# A minibinder for the Bacillota dehydratase medium subunit

The target is the dehydratase medium subunit from Bacillota.

Target sequence: MMVRESTAVKPSVIIYVKPHGGQEAKVREVQAGLEEEGIPSVLRSGDGDAVGLAHRGAVESQLEVGVGVDADTMSVHMRKLPSDKPLFVSADRENPIVWRHLGYNAARLVKGIPFKVLPEKETGSIDGSGDLECRIADVVRKLLLQKL

Starting binder: SFNKYPERFMNIGALVDKAKGIDSPALRKELRELLEAYYHKERKAIEDDPDLSDDEREFLLEQLYNNYMHLQN

A model of the two together, with the target as the first chain:
Amino acid sequence: MMVRESTAVKPSVIIYVKPHGGQEAKVREVQAGLEEEGIPSVLRSGDGDAVGLAHRGAVESQLEVGVGVDADTMSVHMRKLPSDKPLFVSADRENPIVWRHLGYNAARLVKGIPFKVLPEKETGSIDGSGDLECRIADVVRKLLLQKL
Amino acid sequence: SFNKYPERFMNIGALVDKAKGIDSPALRKELRELLEAYYHKERKAIEDDPDLSDDEREFLLEQLYNNYMHLQN
């Protein structure tokens, strides 16, 4: 018997999927991202689009974070947000790195720590000297130059 | 407009993470001071944003504080 009969589920991010071809690879990568960041997840199936599914997952999750997946889109959502205002939305690009990255950031949202930037989106643009972001980048550069 | 704040937190976190673990007391002190200034600037921006609902504002302020405390460690 493969069905879980216990309702004692540890607090988890809920991944809601609208069934579609290719969903297994997407779910695997999102789950891997969550697992690498130390956050448990539970998979469920439902109807609707990724944004609505993500919000439903967030509402049902004790961790208040949900991931929604449909054929074209993935979304990360939170319980307290209106259902049409997701935190993240990503079109499916057939790139497992992007899928896993959503898992990282769903976990980091739970933990309240800085989100990860996608590899092709390096540091943000530096729009001038004197800006706090530019000054932070300068100190980071100095730290890196001291590394041996 | 709500989505811009998570992106900003992400950009700052990515910069700081590049230098995680590098021991330099003077530069680390300077970084902590800059992160504190950044925190107060962003806190004020969230507090003053007329387009945020009360729930959105509360969430973003909590997330900003948690990110700031994490980055200071």

All structures and binding outcomes described here are computed predictions, and none has been measured.

## The helical surface and the loop around target P114

Round 1 tests L15A/L31I/N66L on the starting binder, the initial template. Binder L15 rests against target A137, L31 against target V139, and N66 against target G112. Carrying these replacements, the binder is predicted to bind much as the template does. Its pose changes, with A15 grazing target I136, V139 and V140, I31 meeting V140, and L66 lying on I113 and P114. New nonpolar contacts may offset the smaller side chain at position 15. The template is unchanged.

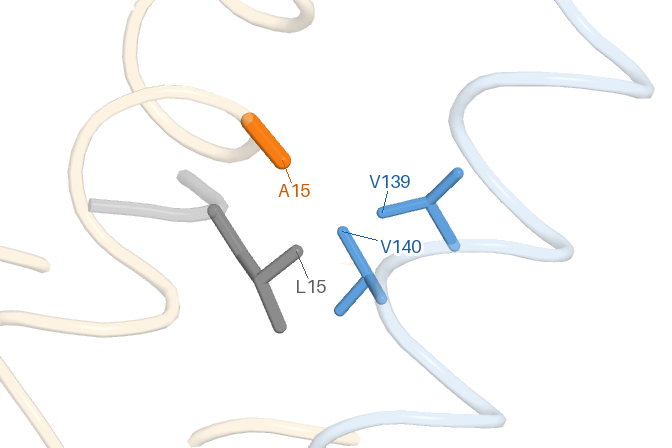
L15A near target V139 and V140, with the old binder overlaid on the new pose, the old side chain gray, the new one orange and target residues blue. Each close-up shows one of several predicted models, with close polar atoms joined by dashes; the text counts only contacts that most of the models share.

Round 2 introduces N3W/N66Y, where binder N3 brushes target P86 and L87 and N66 contacts target G112. With both in place, predicted binding is about the same, and neither is kept. The rings find no steady partner, binder M10 leaves target K116 and V117, and binder E56 loses its salt bridge to target K85. The contacts do not explain why these losses are tolerated.

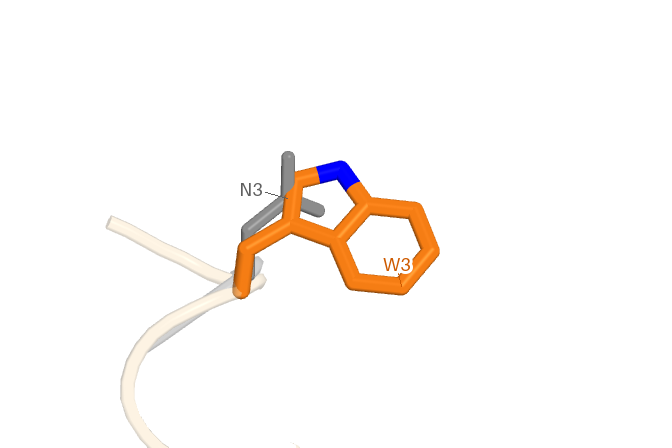
N3W, with the old binder overlaid on the new pose and no target residue near enough to draw.

Round 3 makes N67Q/H70S in helix 3, where both original residues touch target P114 and H70 also reaches I113. When introduced, the pair has no clear effect on modelled binding and is set aside. Q67 and S70 only skim P114, suggesting that the original polar side chains gain little from their packing.

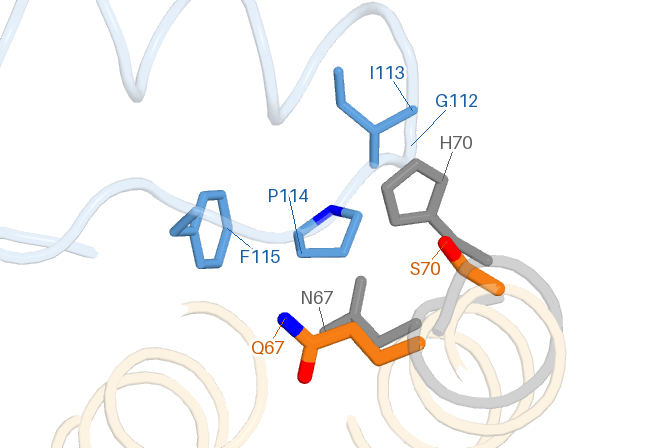
N67Q/H70S beside target G112, I113, P114 and F115.

Round 4 tests Y38W/N67D. Binder Y38 lies against target E133 and I136, and N67 against target P114. Carrying this pair, the design is predicted to be a stronger binder and becomes the template. W38 keeps both neighbors and adds a hydrogen bond to E133, while D67 has no stable contact. Binder M10 separates from target K116 and V117, and H70 from target I113. An indole NH suits a carboxylate and may explain the gain, although neither replacement is tested alone.

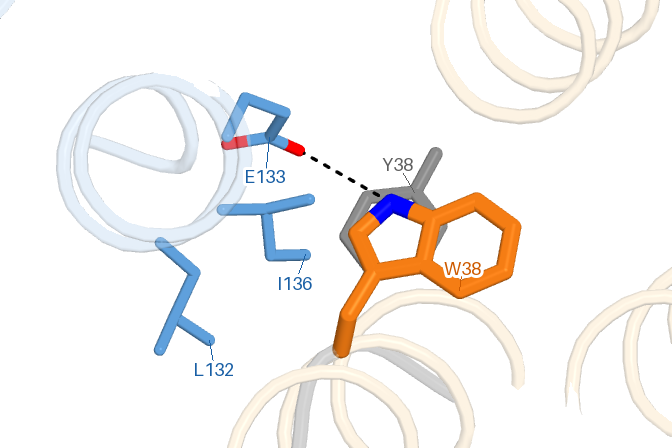
Y38W with target L132, E133 and I136, the old binder overlaid on the new pose.

## Binder helix 1 and its surroundings

Round 5 makes N3H at a position with no consistent target contact in this template. With histidine in place, computed binding is about the same, so N3 stays. H3 forms a hydrogen bond to the backbone of target P86, which may do little more than replace a bond to water.

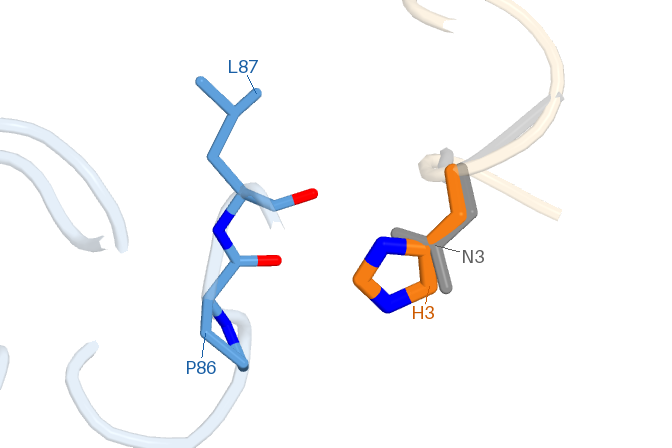
N3H near target P86 and L87, the old binder overlaid on the new pose.

Round 6 introduces R8Y/I22L. Binder R8 grazes target S129, while I22, in the loop after helix 1, sits against target L143, L144 and K147. Together the replacements impair predicted binding and are dropped. The variant cannot be placed reliably on the target, so the loss cannot be traced to a contact or to either replacement.

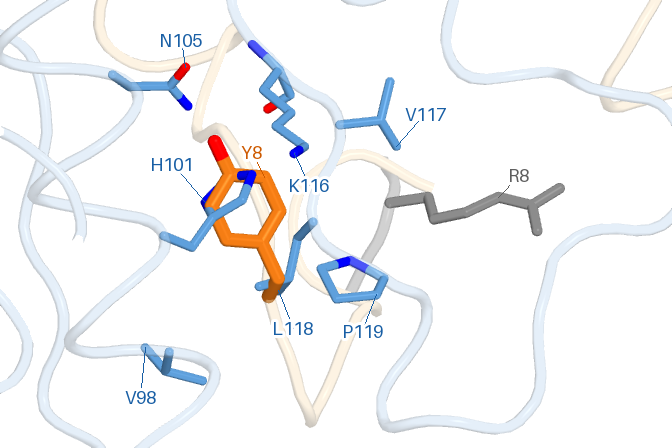
R8Y overlaid on the earlier design's pose, with target V98, H101, N105 and K116 through P119.

Round 7 tests D17E, at a helix 1 position that does not steadily engage the target. Carrying it, the binder is expected to behave like the template, which is retained. E17 also lacks a partner, so lengthening the acidic side chain probably changes little at the interface.

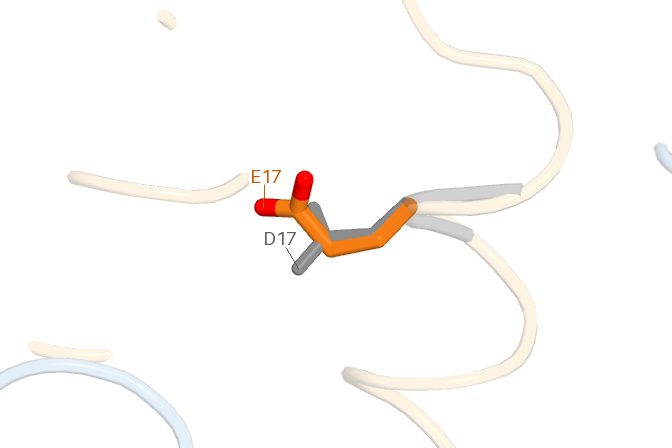
D17E, with the old binder overlaid on the new pose and no target residue within drawing range.

Round 8 combines P6V/D17E/K41R. In the template, P6 and D17 have no steady partners, while K41 touches target L132 and forms a salt bridge with E133. With all three in place, predicted binding is stronger, and they are carried forward. V6 nestles against target L87, F88 and F115, R41 preserves the lysine's contacts, and E17 remains free. Binder M10 gains target V117 and L27 gains target Q146, while W38 leaves target I136. Valine's fit to a hydrophobic patch is a plausible cause, though its contribution is not isolated.

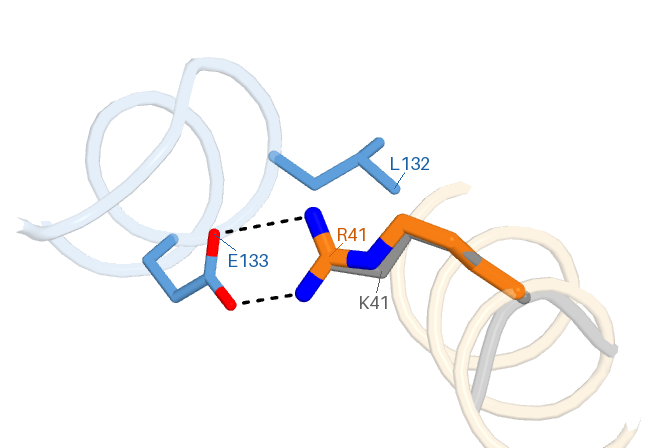
K41R with target L132 and E133, the old binder overlaid on the new pose.

## Binder helix 3 and the target loops

Round 9 makes H70Y, where the histidine lies against target I113 and P114 in the current template. This replacement improves modelled binding and joins the template. Y70 has the same partners, although binder L31 eases away from target V139. The larger ring probably covers the isoleucine and proline more fully, since aromatic faces pair well with proline.

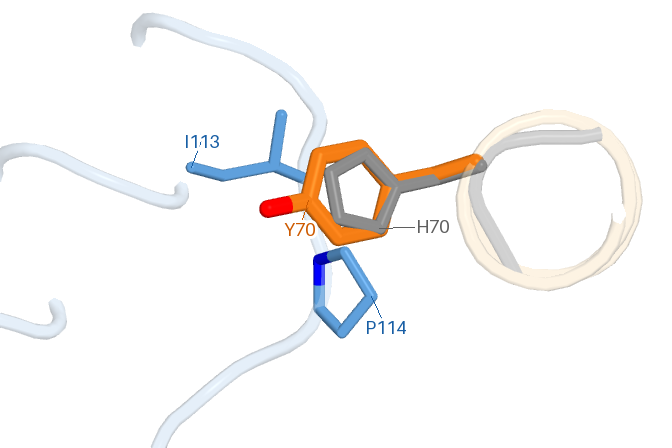
H70Y beside target I113 and P114.

Round 10 tests E56W/D67V/Y70W. Binder E56 forms a salt bridge with target K85, D67 now touches target P114, and Y70 covers target I113 and P114. Carrying these replacements, the binder is predicted to be no different in strength, and the template stands. W56 trades the salt bridge for packing against target L81, K85 and L87 and a hydrogen bond to the K85 backbone. V67 and W70 keep their predecessors' partners. Binder S1 gains a backbone hydrogen bond with target V89, while F2 shifts to target F88 and I12 to target I136. Gains and losses may cancel.

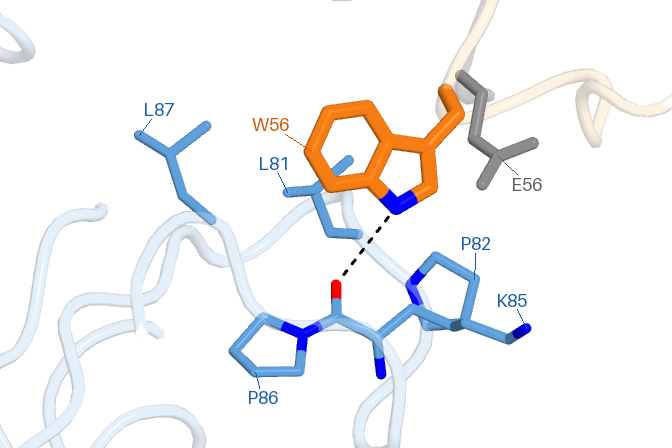
E56W among target L81, P82, K85, P86 and L87.

## The target's C-terminal helix

Round 11 introduces S24A at a binder loop residue that hydrogen bonds to target Q146. With alanine in place, computed binding is weaker, so serine is retained. A24 still touches Q146 but has no hydroxyl, and the salt bridge from binder E56 to target K85 also disappears. The missing hydrogen bond is a likely cause, perhaps because it steadies the loop on the target.

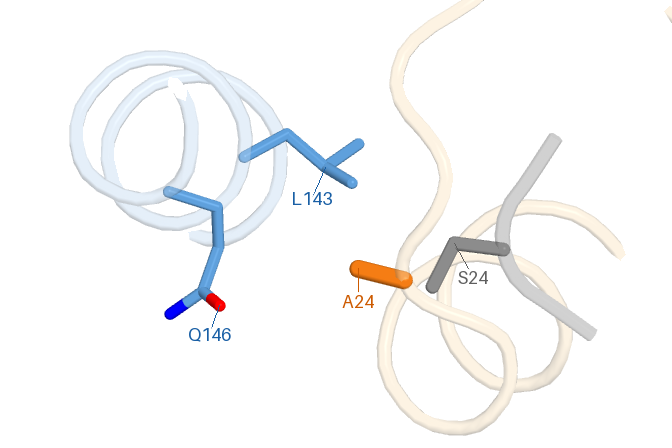
S24A near target L143 and Q146.

Round 12 makes A19V/L27V/R41H. Binder A19 touches target L143, L27 spans target V139, K142, L143 and Q146, and R41 contacts target L132 and pairs with E133. The combination greatly impairs predicted binding and is discarded. V19 reaches target V140, L143 and L144, but V27 retains only L143, H41 loses the salt bridge, and binder I22 leaves L144. Shorter side chains at 27 and 41 probably cost reach, and added bulk at 19 may displace the loop, but these effects cannot be separated.

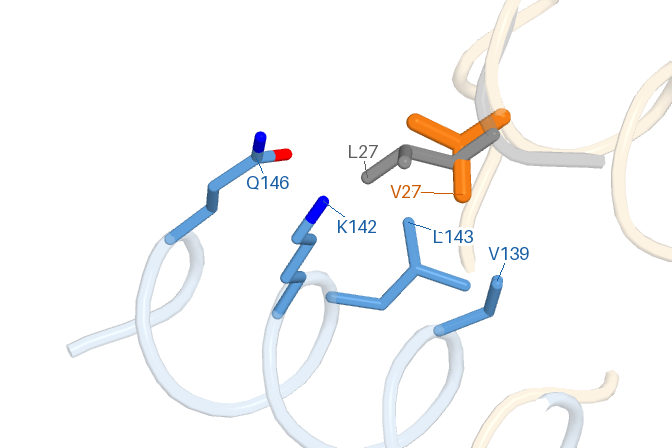
L27V with target V139, K142, L143 and Q146.

Round 13 tests I12L/I22V, where I12 meets target E133 and I22 meets target L143, L144 and K147. Carrying both, the binder is expected to match the template, and neither is adopted. L12 moves to target I136, V22 gives up L144, and binder R41 gains a hydrogen bond to the backbone of target S129. These conservative replacements appear to exchange contacts of similar worth.

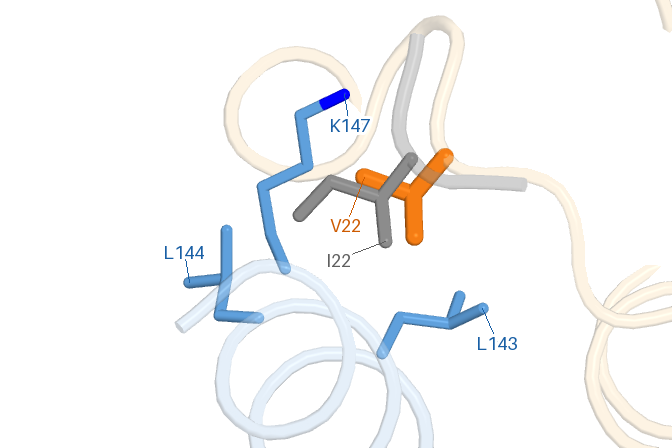
I22V beside target L143, L144 and K147.

## Hydrophobic patches and their charged borders

Round 14 introduces M10W, where the methionine lies among target F88, F115 and V117. With tryptophan in place, predicted binding is far weaker, and M10 stays. W10 keeps those partners, adds target K116 and L118, and hydrogen bonds to the K116 backbone. However, binder Q63 loses target F115 and D67 loses target P114. The rigid ring may wedge helix 3 away from this loop, so that richer local contact comes at a cost to the wider fit.

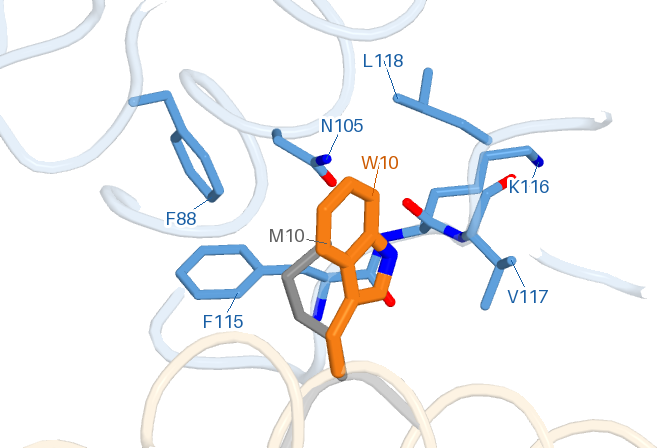
M10W among target F88, N105 and F115 through L118.

Round 15 combines F2L/L31Q/E42K. Binder F2 rests on target L81 and L87, L31 lightly contacts target I136, V139 and L143, and E42 sits near the similarly charged target E133. These replacements severely impair modelled binding and are not kept. No dependable bound arrangement emerges, leaving the cause uncertain. Removing an aromatic ring and placing an amide by a nonpolar surface may outweigh any relief of charge repulsion.

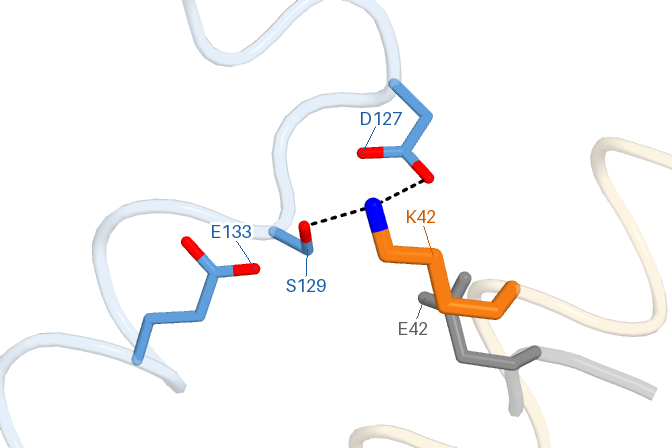
E42K with target D127, S129 and E133.

Round 16 makes E30D, where the glutamate leans on target V139. Carrying aspartate, the binder is predicted to bind about equally well, and the template is unchanged. The shorter D30 only brushes V139, which suggests that this contact contributes little.

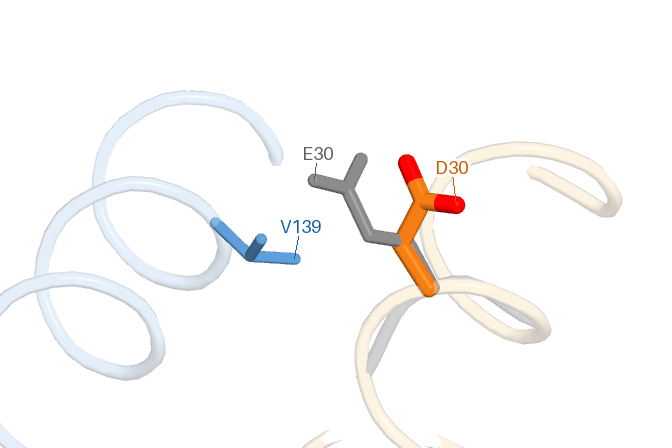
E30D beside target V139.

Round 17 tests E56L, replacing the binder's salt bridge partner for target K85. With leucine in place, computed binding is far weaker, so E56 remains. L56 touches target L81, and binder F2 shifts from L81 to target F88. Leucine apparently fails to compensate for the lost charge pair. Tryptophan also removes that pair in round 10, but it still engages K85 and comes with other replacements, either of which could explain the difference.

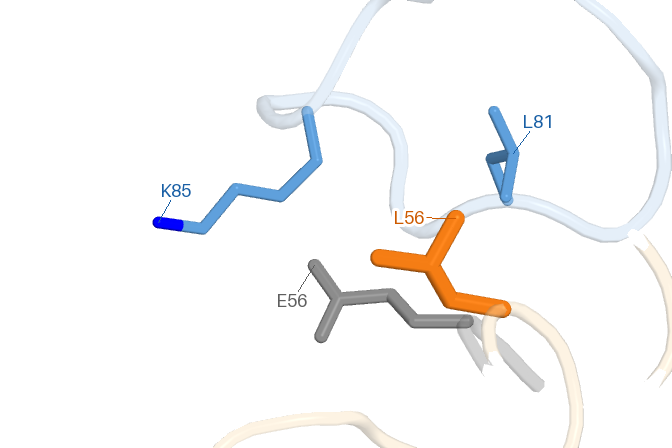
E56L near target L81 and K85.

Round 18 introduces L34K/N66L. Binder L34 lies against target R135 and I136, while N66 now only grazes target G112. The pair impairs predicted binding and is dropped. K34 loses the leucine's packing and brings a positive charge near R135, while L66 settles on G112 and binder F59 gains target L81. Lysine is the likelier cause, since N66L also appears in the neutral round 1, though neither is tested alone.

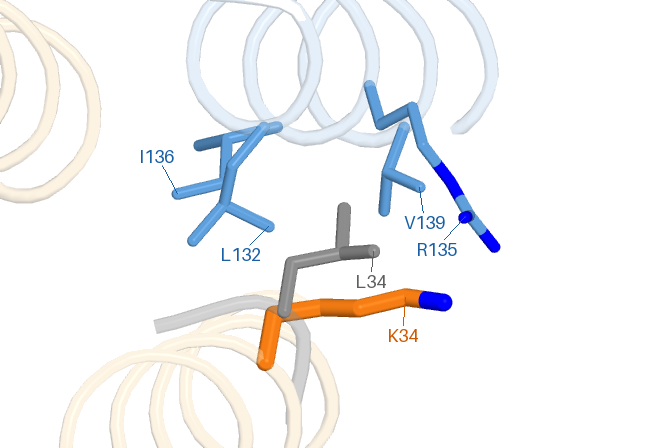
L34K among target L132, R135, I136 and V139.

Round 19 makes Q63L in helix 3, where the glutamine touches target F115 and hydrogen bonds to the backbone of target I113. Carrying leucine, the design is predicted to be a stronger binder and becomes the template. L63 gives up the hydrogen bond but stays on F115, while binder L15 gains target I126 and F59 gains target L81. A nonpolar side chain probably suits the phenyl ring better than an amide, which is costly to remove from water.

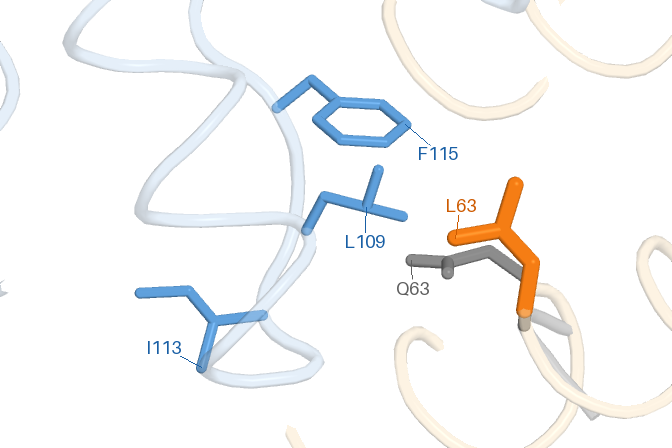
Q63L with target L109, I113 and F115.

## The whole interface

The best design overall is that of round 19, carrying P6V/D17E/Y38W/K41R/Q63L/N67D/H70Y. Its predicted binding is far stronger than that of the starting binder, and its interface is modelled with confidence.

Final binder: SFNKYVERFMNIGALVEKAKGIDSPALRKELRELLEAWYHRERKAIEDDPDLSDDEREFLLELLYNDYMYLQN

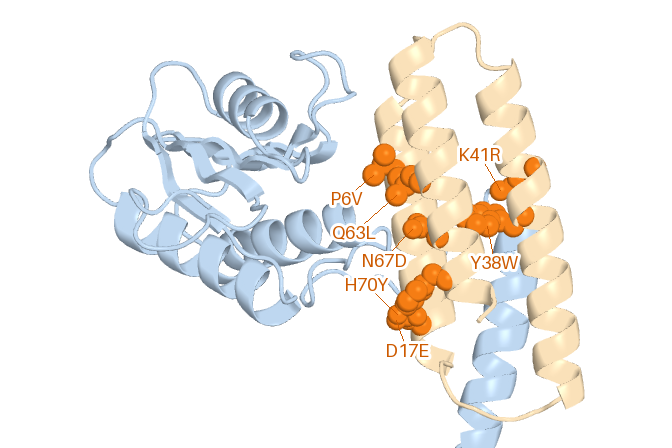
The final complex, with the target pale blue, the binder pale orange and side chains that differ from the start shown as orange spheres.

The predictions favor nonpolar coverage of two target surfaces. On the strands and loops around target L87, F88 and F115, they favor aromatic binder residues at 2 and 59 and moderately sized hydrophobic ones at 6, 10 and 63, with tyrosine at 70 over target I113 and P114. Of the adopted replacements, only H70Y and Q63L show a predicted benefit on their own. Along the target's C-terminal helix, binder L15, A19, I22, L27 and L34 supply aliphatic packing. Binder W38 arrives in a favorable pair but has no steady contact in the final model.

Around these patches, the predictions favor a serine hydroxyl at binder position 24 for target Q146, a long positive side chain at 41 for target E133, and glutamate at 56 for target K85. Conservative changes at binder positions 12, 17 and 30 appear tolerated. The predictions argue against tryptophan at 10, alanine at 24 and leucine at 56. Less certainly, because the evidence comes from combined replacements, they also disfavor shortening the side chains at 27 and 41, making 31 polar, or placing a positive charge at 34 beside target R135.